Client: My target is a RelE/ParE family toxin from a type II toxin-antitoxin system in Hyphomicrobiales: MKLRFTPRAVESIAAIADYIRLHNPAAAQRVRAAIYASLQDIVLFPNVGRPQRTKGVRKFVTPRYSYLIYYTVDDAANEIVILSVRHPAQEREHDDA

The starting binder is this nanobody: QVQLVESGGGLVQAGGSLRLSCAASGSTSSIKLMGWYRQAPGKQRELVAAIDTDGTTNYGDFVKGRFTISRGNAKNTVYLQMNSLSVEDTAVYYCAALSITPSGRGAVYWGQGTQVTVSS

Co-folded model of the target and the binder:
Amino acid sequence: MKLRFTPRAVESIAAIADYIRLHNPAAAQRVRAAIYASLQDIVLFPNVGRPQRTKGVRKFVTPRYSYLIYYTVDDAANEIVILSVRHPAQEREHDDA
Amino acid sequence: QVQLVESGGGLVQAGGSLRLSCAASGSTSSIKLMGWYRQAPGKQRELVAAIDTDGTTNYGDFVKGRFTISRGNAKNTVYLQMNSLSVEDTAVYYCAALSITPSGRGAVYWGQGTQVTVSS
Repeated sequence: MKLRFTPRAVESIAAIADYIRLHNPAAAQRVRAAIYASLQDIVLFPNVGRPQRTKGVRKFVTPRYSYLIYYTVDDAANEIVILSVRHPAQEREHDDA
Repeated sequence: QVQLVESGGGLVQAGGSLRLSCAASGSTSSIKLMGWYRQAPGKQRELVAAIDTDGTTNYGDFVKGRFTISRGNAKNTVYLQMNSLSVEDTAVYYCAALSITPSGRGAVYWGQGTQVTVSS
């Protein structure tokens, strides 16, 4: 099964990396590596993420650092489409709203 | 396309050590992460260890410091040093590679697996 990143997903991953790199470059690398490891898990188990209100959208929480990977499974294209990656603090704020 | 070849598996006594190797060939320039998964009979395949191109590592919780993933000089080979092995470590070990191109396309490639058997 293949992966595709939307432009928003690419931007969100880059923004997370840039923010953490300014404050702790080693943590930025570890977060990126954890995100990459989670992408392998999602490809292996496409239904592992928790279904969201938006039909077809799933959320996977990385085992470390608790970053949020939003994705869909496009069965017709045999692809996992990565929609965005979010910082854990952003998800908590949105959940309260 | 990427091809992965594992080696180094076999039979070992509990408390012993093994070193697994995985070599990638083909279109390797887009590989972002290489690592090892394992699958015991009747269980789901699970992450053992992974290493990215910057040398950053991630380990499954069950590893508890016993295993070390490393990258060879050519960056297309990864090693898994497995120490303090126990019967619970008996599984088929699969090499995996995550490839992501600059255009935002990717895939996960798998090796055929190498058996590790730990006897008590």

How does it sit?

Consultant: All structures and outcomes here are computed, so experiments could show something different. Numbering is sequential along each chain, with no antibody scheme.

CDR3 runs beside a target strand, its G104 and G106 making backbone hydrogen bonds to target F5 and L3. Binder K32, L33, L98 and I100 gather around Y36 on a target helix, while binder D52 and D54 form salt bridges with target R32. The framework covers target L44 and F45.

Client: Does the mutant with T56->Y and G106->E show enhanced affinity? T56 in CDR2 rests against target Q29, R30 and A33, and G106 pairs with target L3.

Consultant: No, predicted affinity is greatly diminished. The mutant has no reliable placement, so contacts cannot tell us which substitution is responsible.

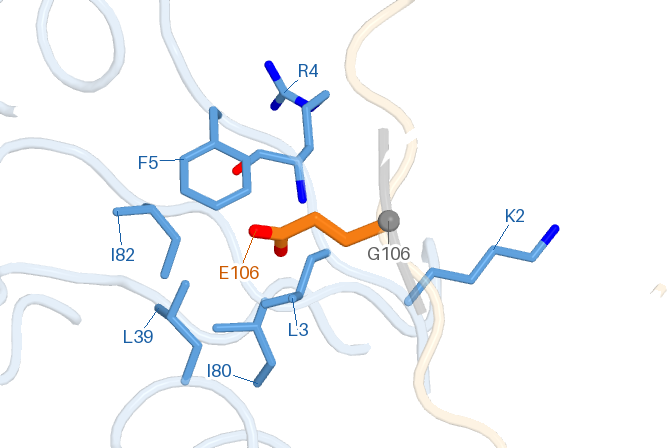
G106->E is overlaid on the earlier pose near target L3, R4 and F5, with the old residue gray, the new one orange and the target blue. Here and below, any dashes link polar atoms that lie close in one sampled model; a bond that most other predictions lack is treated as absent in the text.

Client: Say whether K32->Y with A107->Q hurts or helps. K32 in CDR1 lies against target Y36, and A107 in CDR3 grazes target M1, K2 and L3.

Consultant: It hurts predicted binding badly. No dependable pose emerges. Bulkier side chains may fit poorly here, but that is a guess.

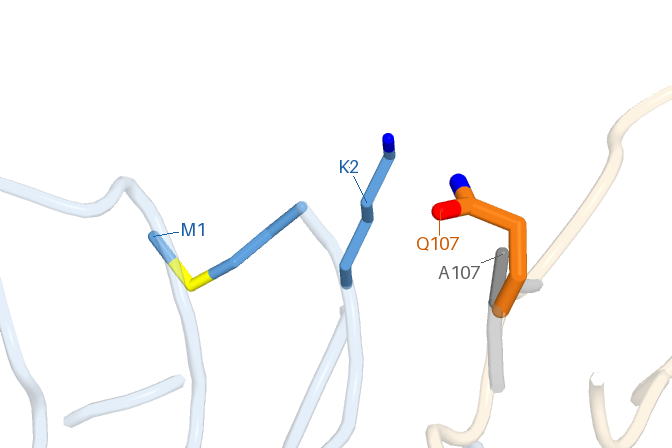
A107->Q is superimposed on the earlier pose beside target M1 and K2.

Client: T56->K with A96->H: keep or toss? T56 touches target Q29, R30 and A33, while A96 in CDR3 just reaches target Q40.

Consultant: Toss; modelled binding worsens. The pose is uncertain, although a lysine near target R30 and R32 could suffer charge repulsion.

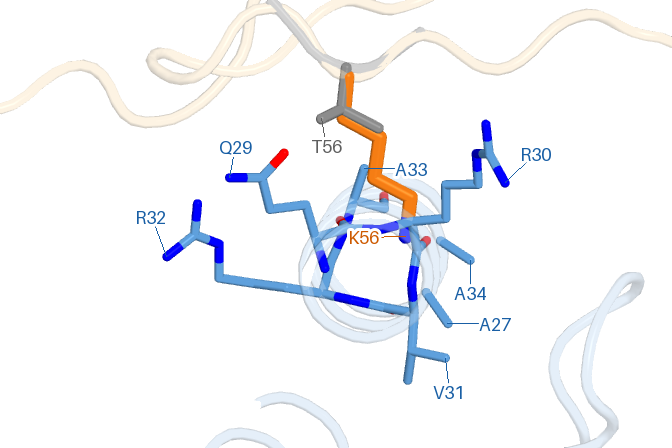
T56->K is laid onto the earlier pose near target Q29, R30, R32 and A33.

Client: Is N58->S with G106->R neutral for binding? N58 in CDR2 hydrogen-bonds to the backbone of target A33, and G106 to that of target L3.

Consultant: No, it is predicted to be highly detrimental. The binding geometry is unresolved. One possibility is that the paired strands leave no room for arginine.

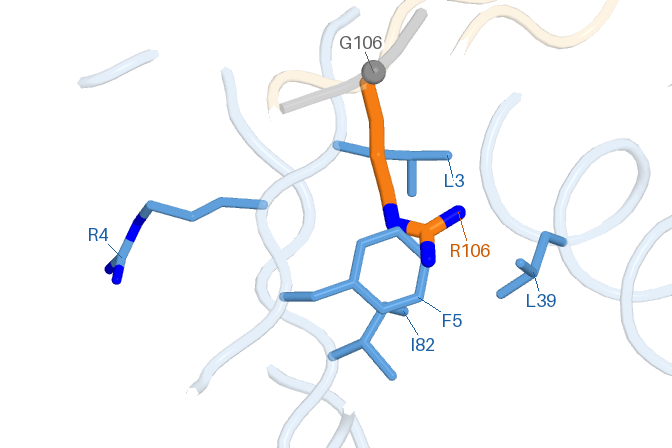
G106->R is overlaid on the earlier pose near target L3, R4 and F5.

Client: Do Y59->E and G106->Y enhance affinity? Y59 in CDR2 hydrogen-bonds through its backbone to target R64, and G106 pairs with target L3.

Consultant: No, computed affinity falls steeply, and no pose is trustworthy. Acidic, basic and aromatic replacements for G106 all accompany large losses, suggesting a need for glycine's small size or flexibility, though none is tested alone.

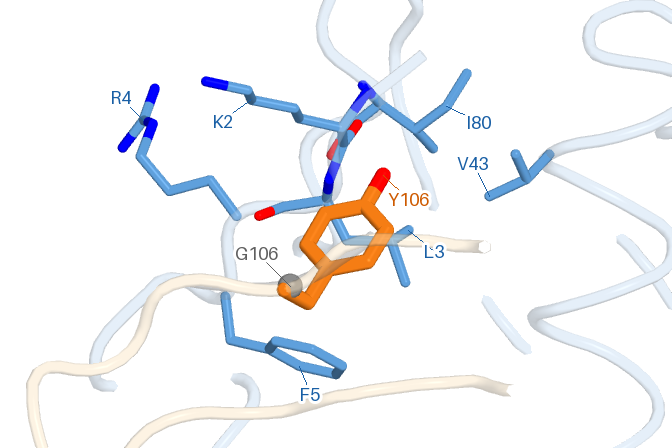
G106->Y is placed on the earlier pose near target L3, F5 and V43.

Client: Does N58->S with A96->N hurt or help? N58 bonds to the backbone of target A33, and A96 brushes target Q40.

Consultant: It helps in the prediction, and this mutant becomes the incumbent, the design that further substitutions build on. N96 hydrogen-bonds to target Q40, while S58 has no lasting contact. Binder Y37 loses its packing against target Q40, and binder L98 against target L39. The new bond plausibly outweighs those losses, but neither substitution is isolated.

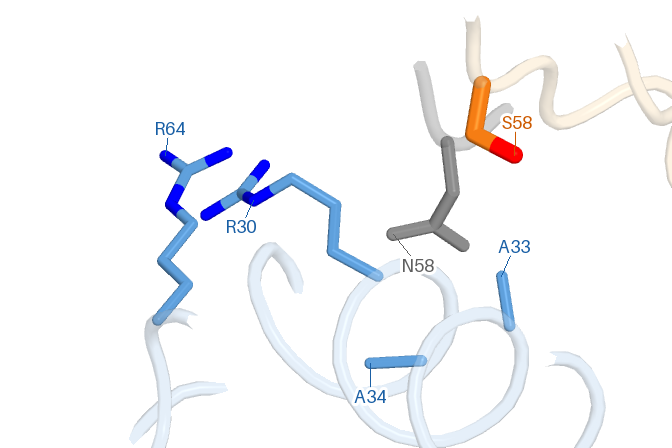
N58->S is shown with target R30, A33, A34 and R64.

Client: Keep or toss L98->I? This CDR3 leucine nestles against target Y36 and Q40.

Consultant: Toss; predicted binding worsens sharply. Isoleucine contacts target L3 and L39 instead, and binder T56 gains a hydrogen bond to target Q29. Branching nearer the backbone probably spoils the fit against target Y36 and Q40.

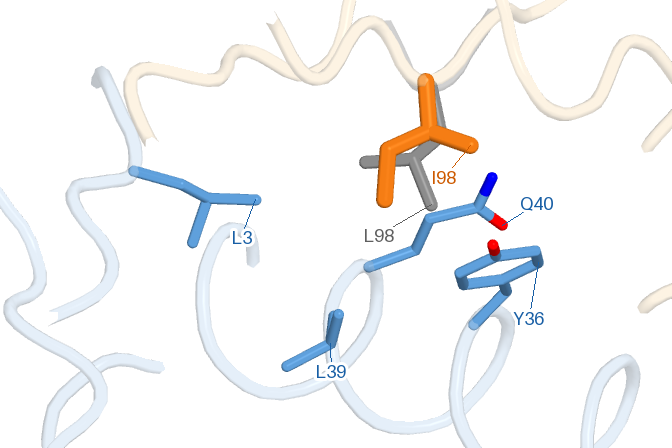
L98->I appears among target L3, Y36, L39 and Q40.

Client: Is G104->F with V108->L a neutral change? Both are in CDR3, where G104 pairs with target F5 and V108 touches target Q40 and V43.

Consultant: No, it is predicted to be beneficial, and both join the incumbent. F104 keeps the backbone bond and lays its ring against target F5 and V10, while L108 retains valine's partners. Added hydrophobic burial is a likely reason, though either substitution could contribute.

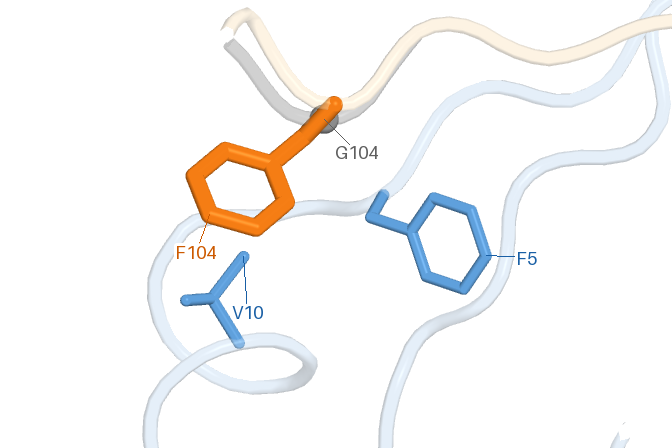
G104->F is shown beside target F5 and V10.

Client: Is affinity enhanced by D52->E with L108->R? D52 in CDR2 forms a salt bridge with target R32, and L108 leans on target Q40 and V43.

Consultant: No, expected affinity is much diminished. Without a credible pose, I can only suggest that glutamate is too long for the bridge, or that arginine brings charge to a partly nonpolar patch.

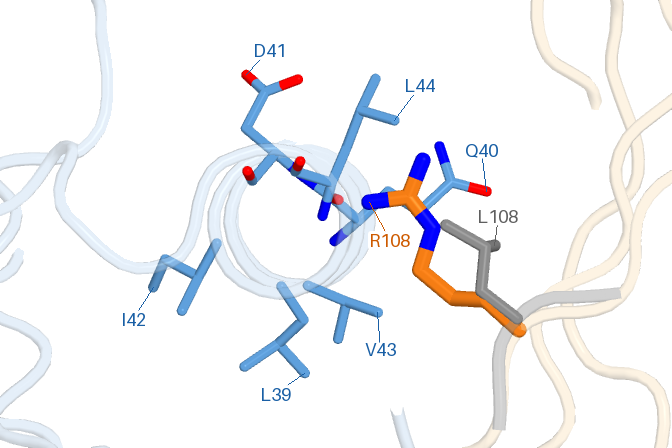
L108->R is overlaid on the earlier pose near target Q40, V43 and L44.

Client: Tell me whether L98->F hurts or helps. The leucine still contacts target Y36 and Q40.

Consultant: It hurts greatly in the model. Phenylalanine keeps both partners and adds target L3 and L39, but binder Y37 loses its hydrogen bond to target D41. Taken with the isoleucine result, this suggests that leucine's shape matters more than reaching extra residues.

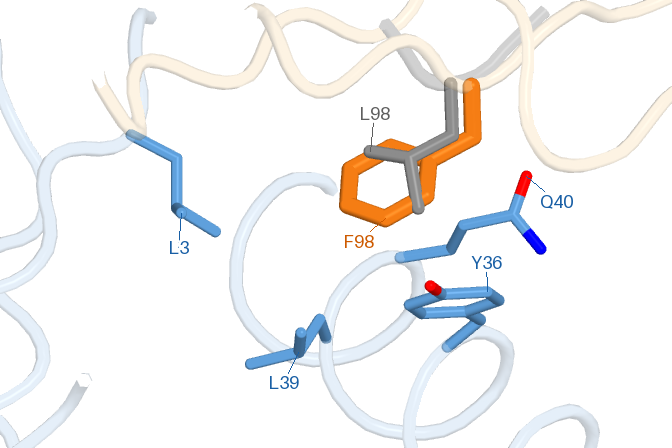
L98->F is drawn with target L3, Y36, L39 and Q40.

Client: I100->R with F104->T: keep or toss? I100 in CDR3 touches target F5 and Y36. F104 has its backbone bond to target F5 and covers target F5 and V10.

Consultant: Toss; computed binding is far weaker. The placement is unreliable, but both substitutions put polar groups where hydrophobic ones presumably suit the surface.

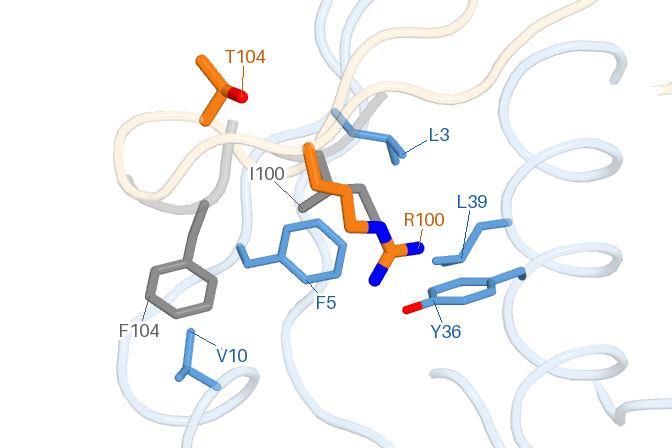
I100->R and F104->T are laid onto the earlier pose near target F5, V10 and Y36.

Client: Is D52->Q neutral? The aspartate pairs with the charge of target R32.

Consultant: No, it is strongly detrimental to predicted binding. Glutamine hydrogen-bonds to target R32 and the backbone of target Q29, and touches target R32, A33 and Y36. Those contacts apparently cannot replace the salt bridge.

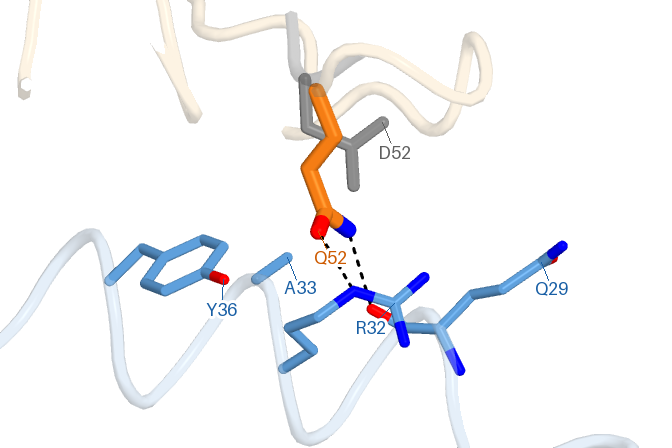
D52->Q is shown with target Q29, R32, A33 and Y36.

Client: Does D52->Q combined with I100->Y enhance affinity over the incumbent? D52 bridges to target R32, and I100 sits against target F5 and Y36.

Consultant: No, modelled affinity drops a long way, with no convincing pose. Because D52->Q causes a large loss alone, this says little about the tyrosine.

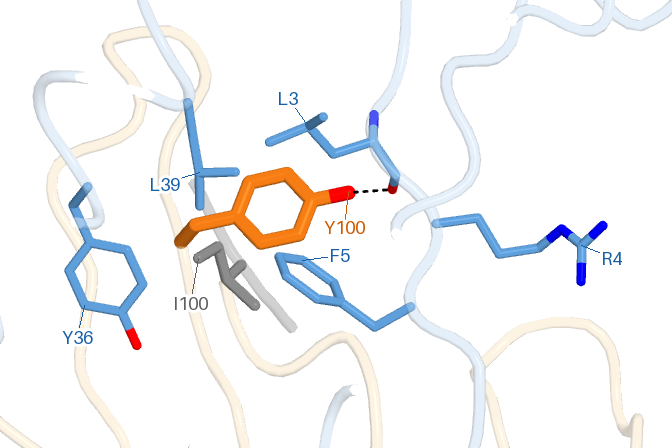
I100->Y appears near target F5, Y36 and L39.

Client: Does D54->Y with R105->S hurt or help? D54 in CDR2 bridges to target R32. R105 in CDR3 bridges to target E79, close to the like charge of target R4.

Consultant: It hurts predicted binding. Y54 rests against target Q29 and R32, and S105 only skims target L3. Losing both salt bridges probably costs more than any relief from repulsion.

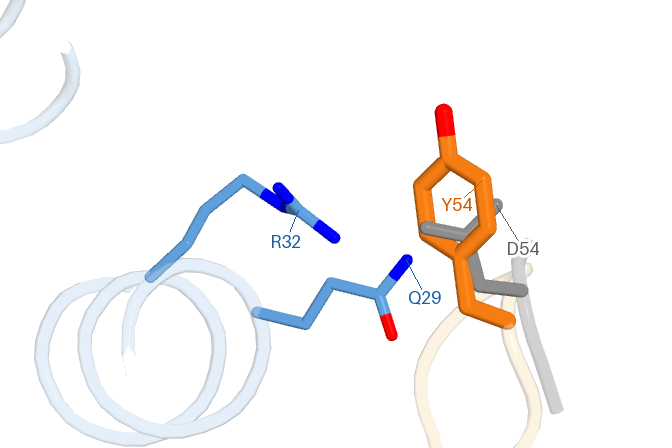
D54->Y is drawn beside target Q29 and R32.

Client: Would you keep or toss N96->A with F104->G? N96 bonds to target Q40, while F104 pairs with target F5 and covers target F5 and V10.

Consultant: Toss; expected binding worsens severely, and the pose is in doubt. Restoring these starting residues suggests that the asparagine, the ring or both matter.

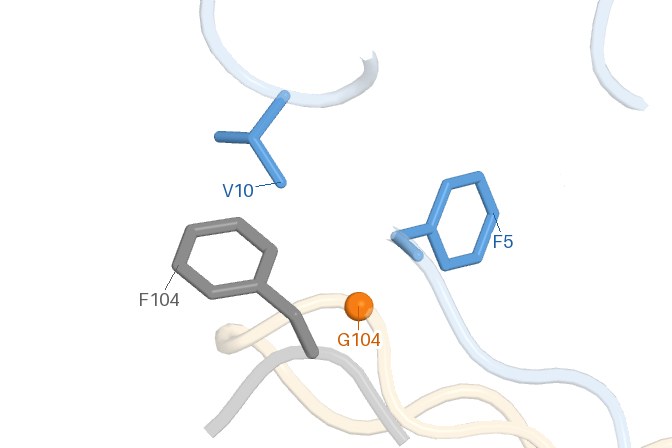
F104->G is shown with target F5 and V10.

Client: Is S58->L neutral as far as binding goes? This CDR2 serine has no consistent partner on the target.

Consultant: No, it is beneficial in the prediction, and L58 enters the incumbent. Leucine settles against target A33. Here the gain belongs to a single substitution, probably because it covers that small nonpolar side chain.

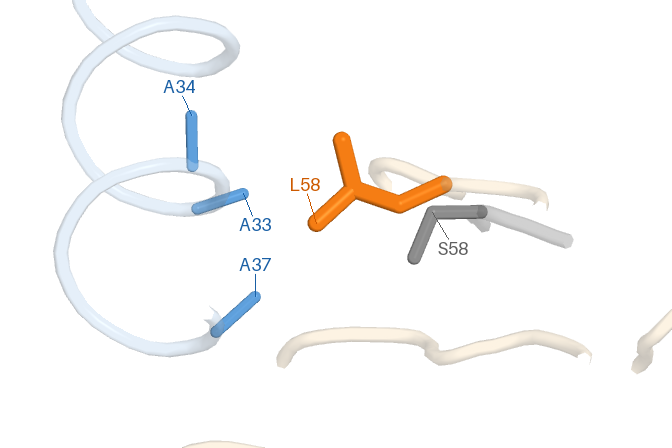
S58->L appears beside target A33, A34 and A37.

Client: Does the mutant with R105->Y and L108->M show enhanced affinity? R105 bridges to target E79 and lies against target R4. L108 touches target Q40 and V43.

Consultant: No, predicted affinity is far lower. Y105 still touches target R4, and M108 keeps leucine's partners. The missing bridge to target E79 is a plausible cause, consistent with the serine mutant, but neither case isolates it.

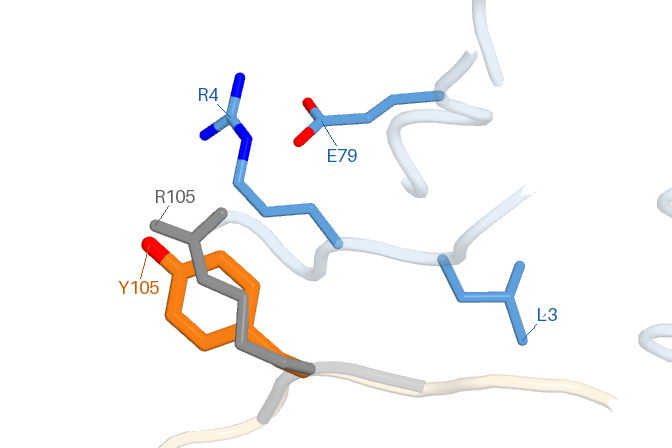
R105->Y is shown with target L3, R4 and E79.

Client: Say whether L58->N with L108->Y hurts or helps. L58 covers target A33, and L108 meets target Q40 and V43.

Consultant: It hurts modelled binding heavily, and no pose is dependable. Asparagine may give up nonpolar contact, and tyrosine may be too bulky.

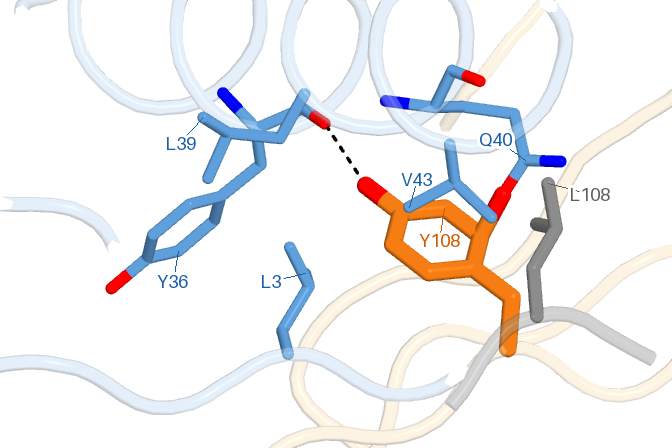
L108->Y is drawn near target L39, Q40 and V43.

Client: Which design is best overall?

Consultant: The incumbent, carrying N58->L, A96->N, G104->F and V108->L relative to the start. It has a confidently modelled interface and is predicted to bind far better than the starting design. Its sequence is: QVQLVESGGGLVQAGGSLRLSCAASGSTSSIKLMGWYRQAPGKQRELVAAIDTDGTTLYGDFVKGRFTISRGNAKNTVYLQMNSLSVEDTAVYYCNALSITPSFRGALYWGQGTQVTVSS

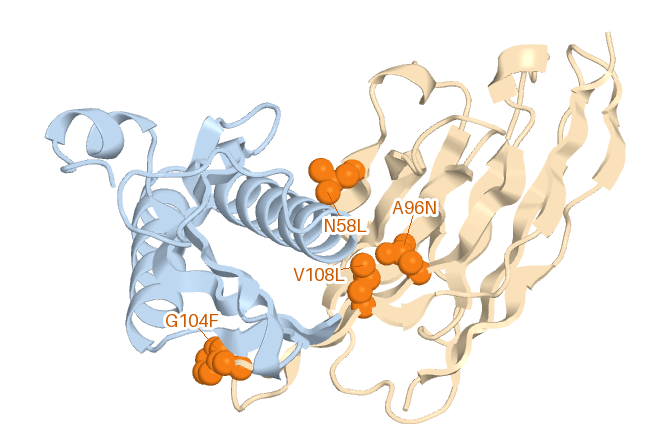
The whole final complex shows the target in pale blue and the binder in pale orange, with side chains that differ from the start as orange spheres.

Client: What does this target want from a binder?

Consultant: Along the target strand, the predictions favor backbone pairing from binder positions 104 and 106, with an aromatic ring at 104 over target F5 and V10 and glycine at 106. They favor aliphatic side chains along the helix: L58 on target A33, L98 and I100 around target Y36, and L108 on target Q40 and V43. The framework stays over target L44 and F45.

They also favor matched polar partners: D52 and D54 for target R32, R105 for target E79, N96 for target Q40, and Y37 for target Q40 and D41.

The clearest things to avoid in the binder are removing the charge of D52 and reshaping L98, since single substitutions at each bring large predicted losses. Paired substitutions argue, less firmly, against large side chains at 106, polar replacements at 100 and 104, charged or aromatic ones at 108, and giving up the salt bridges at 54 and 105.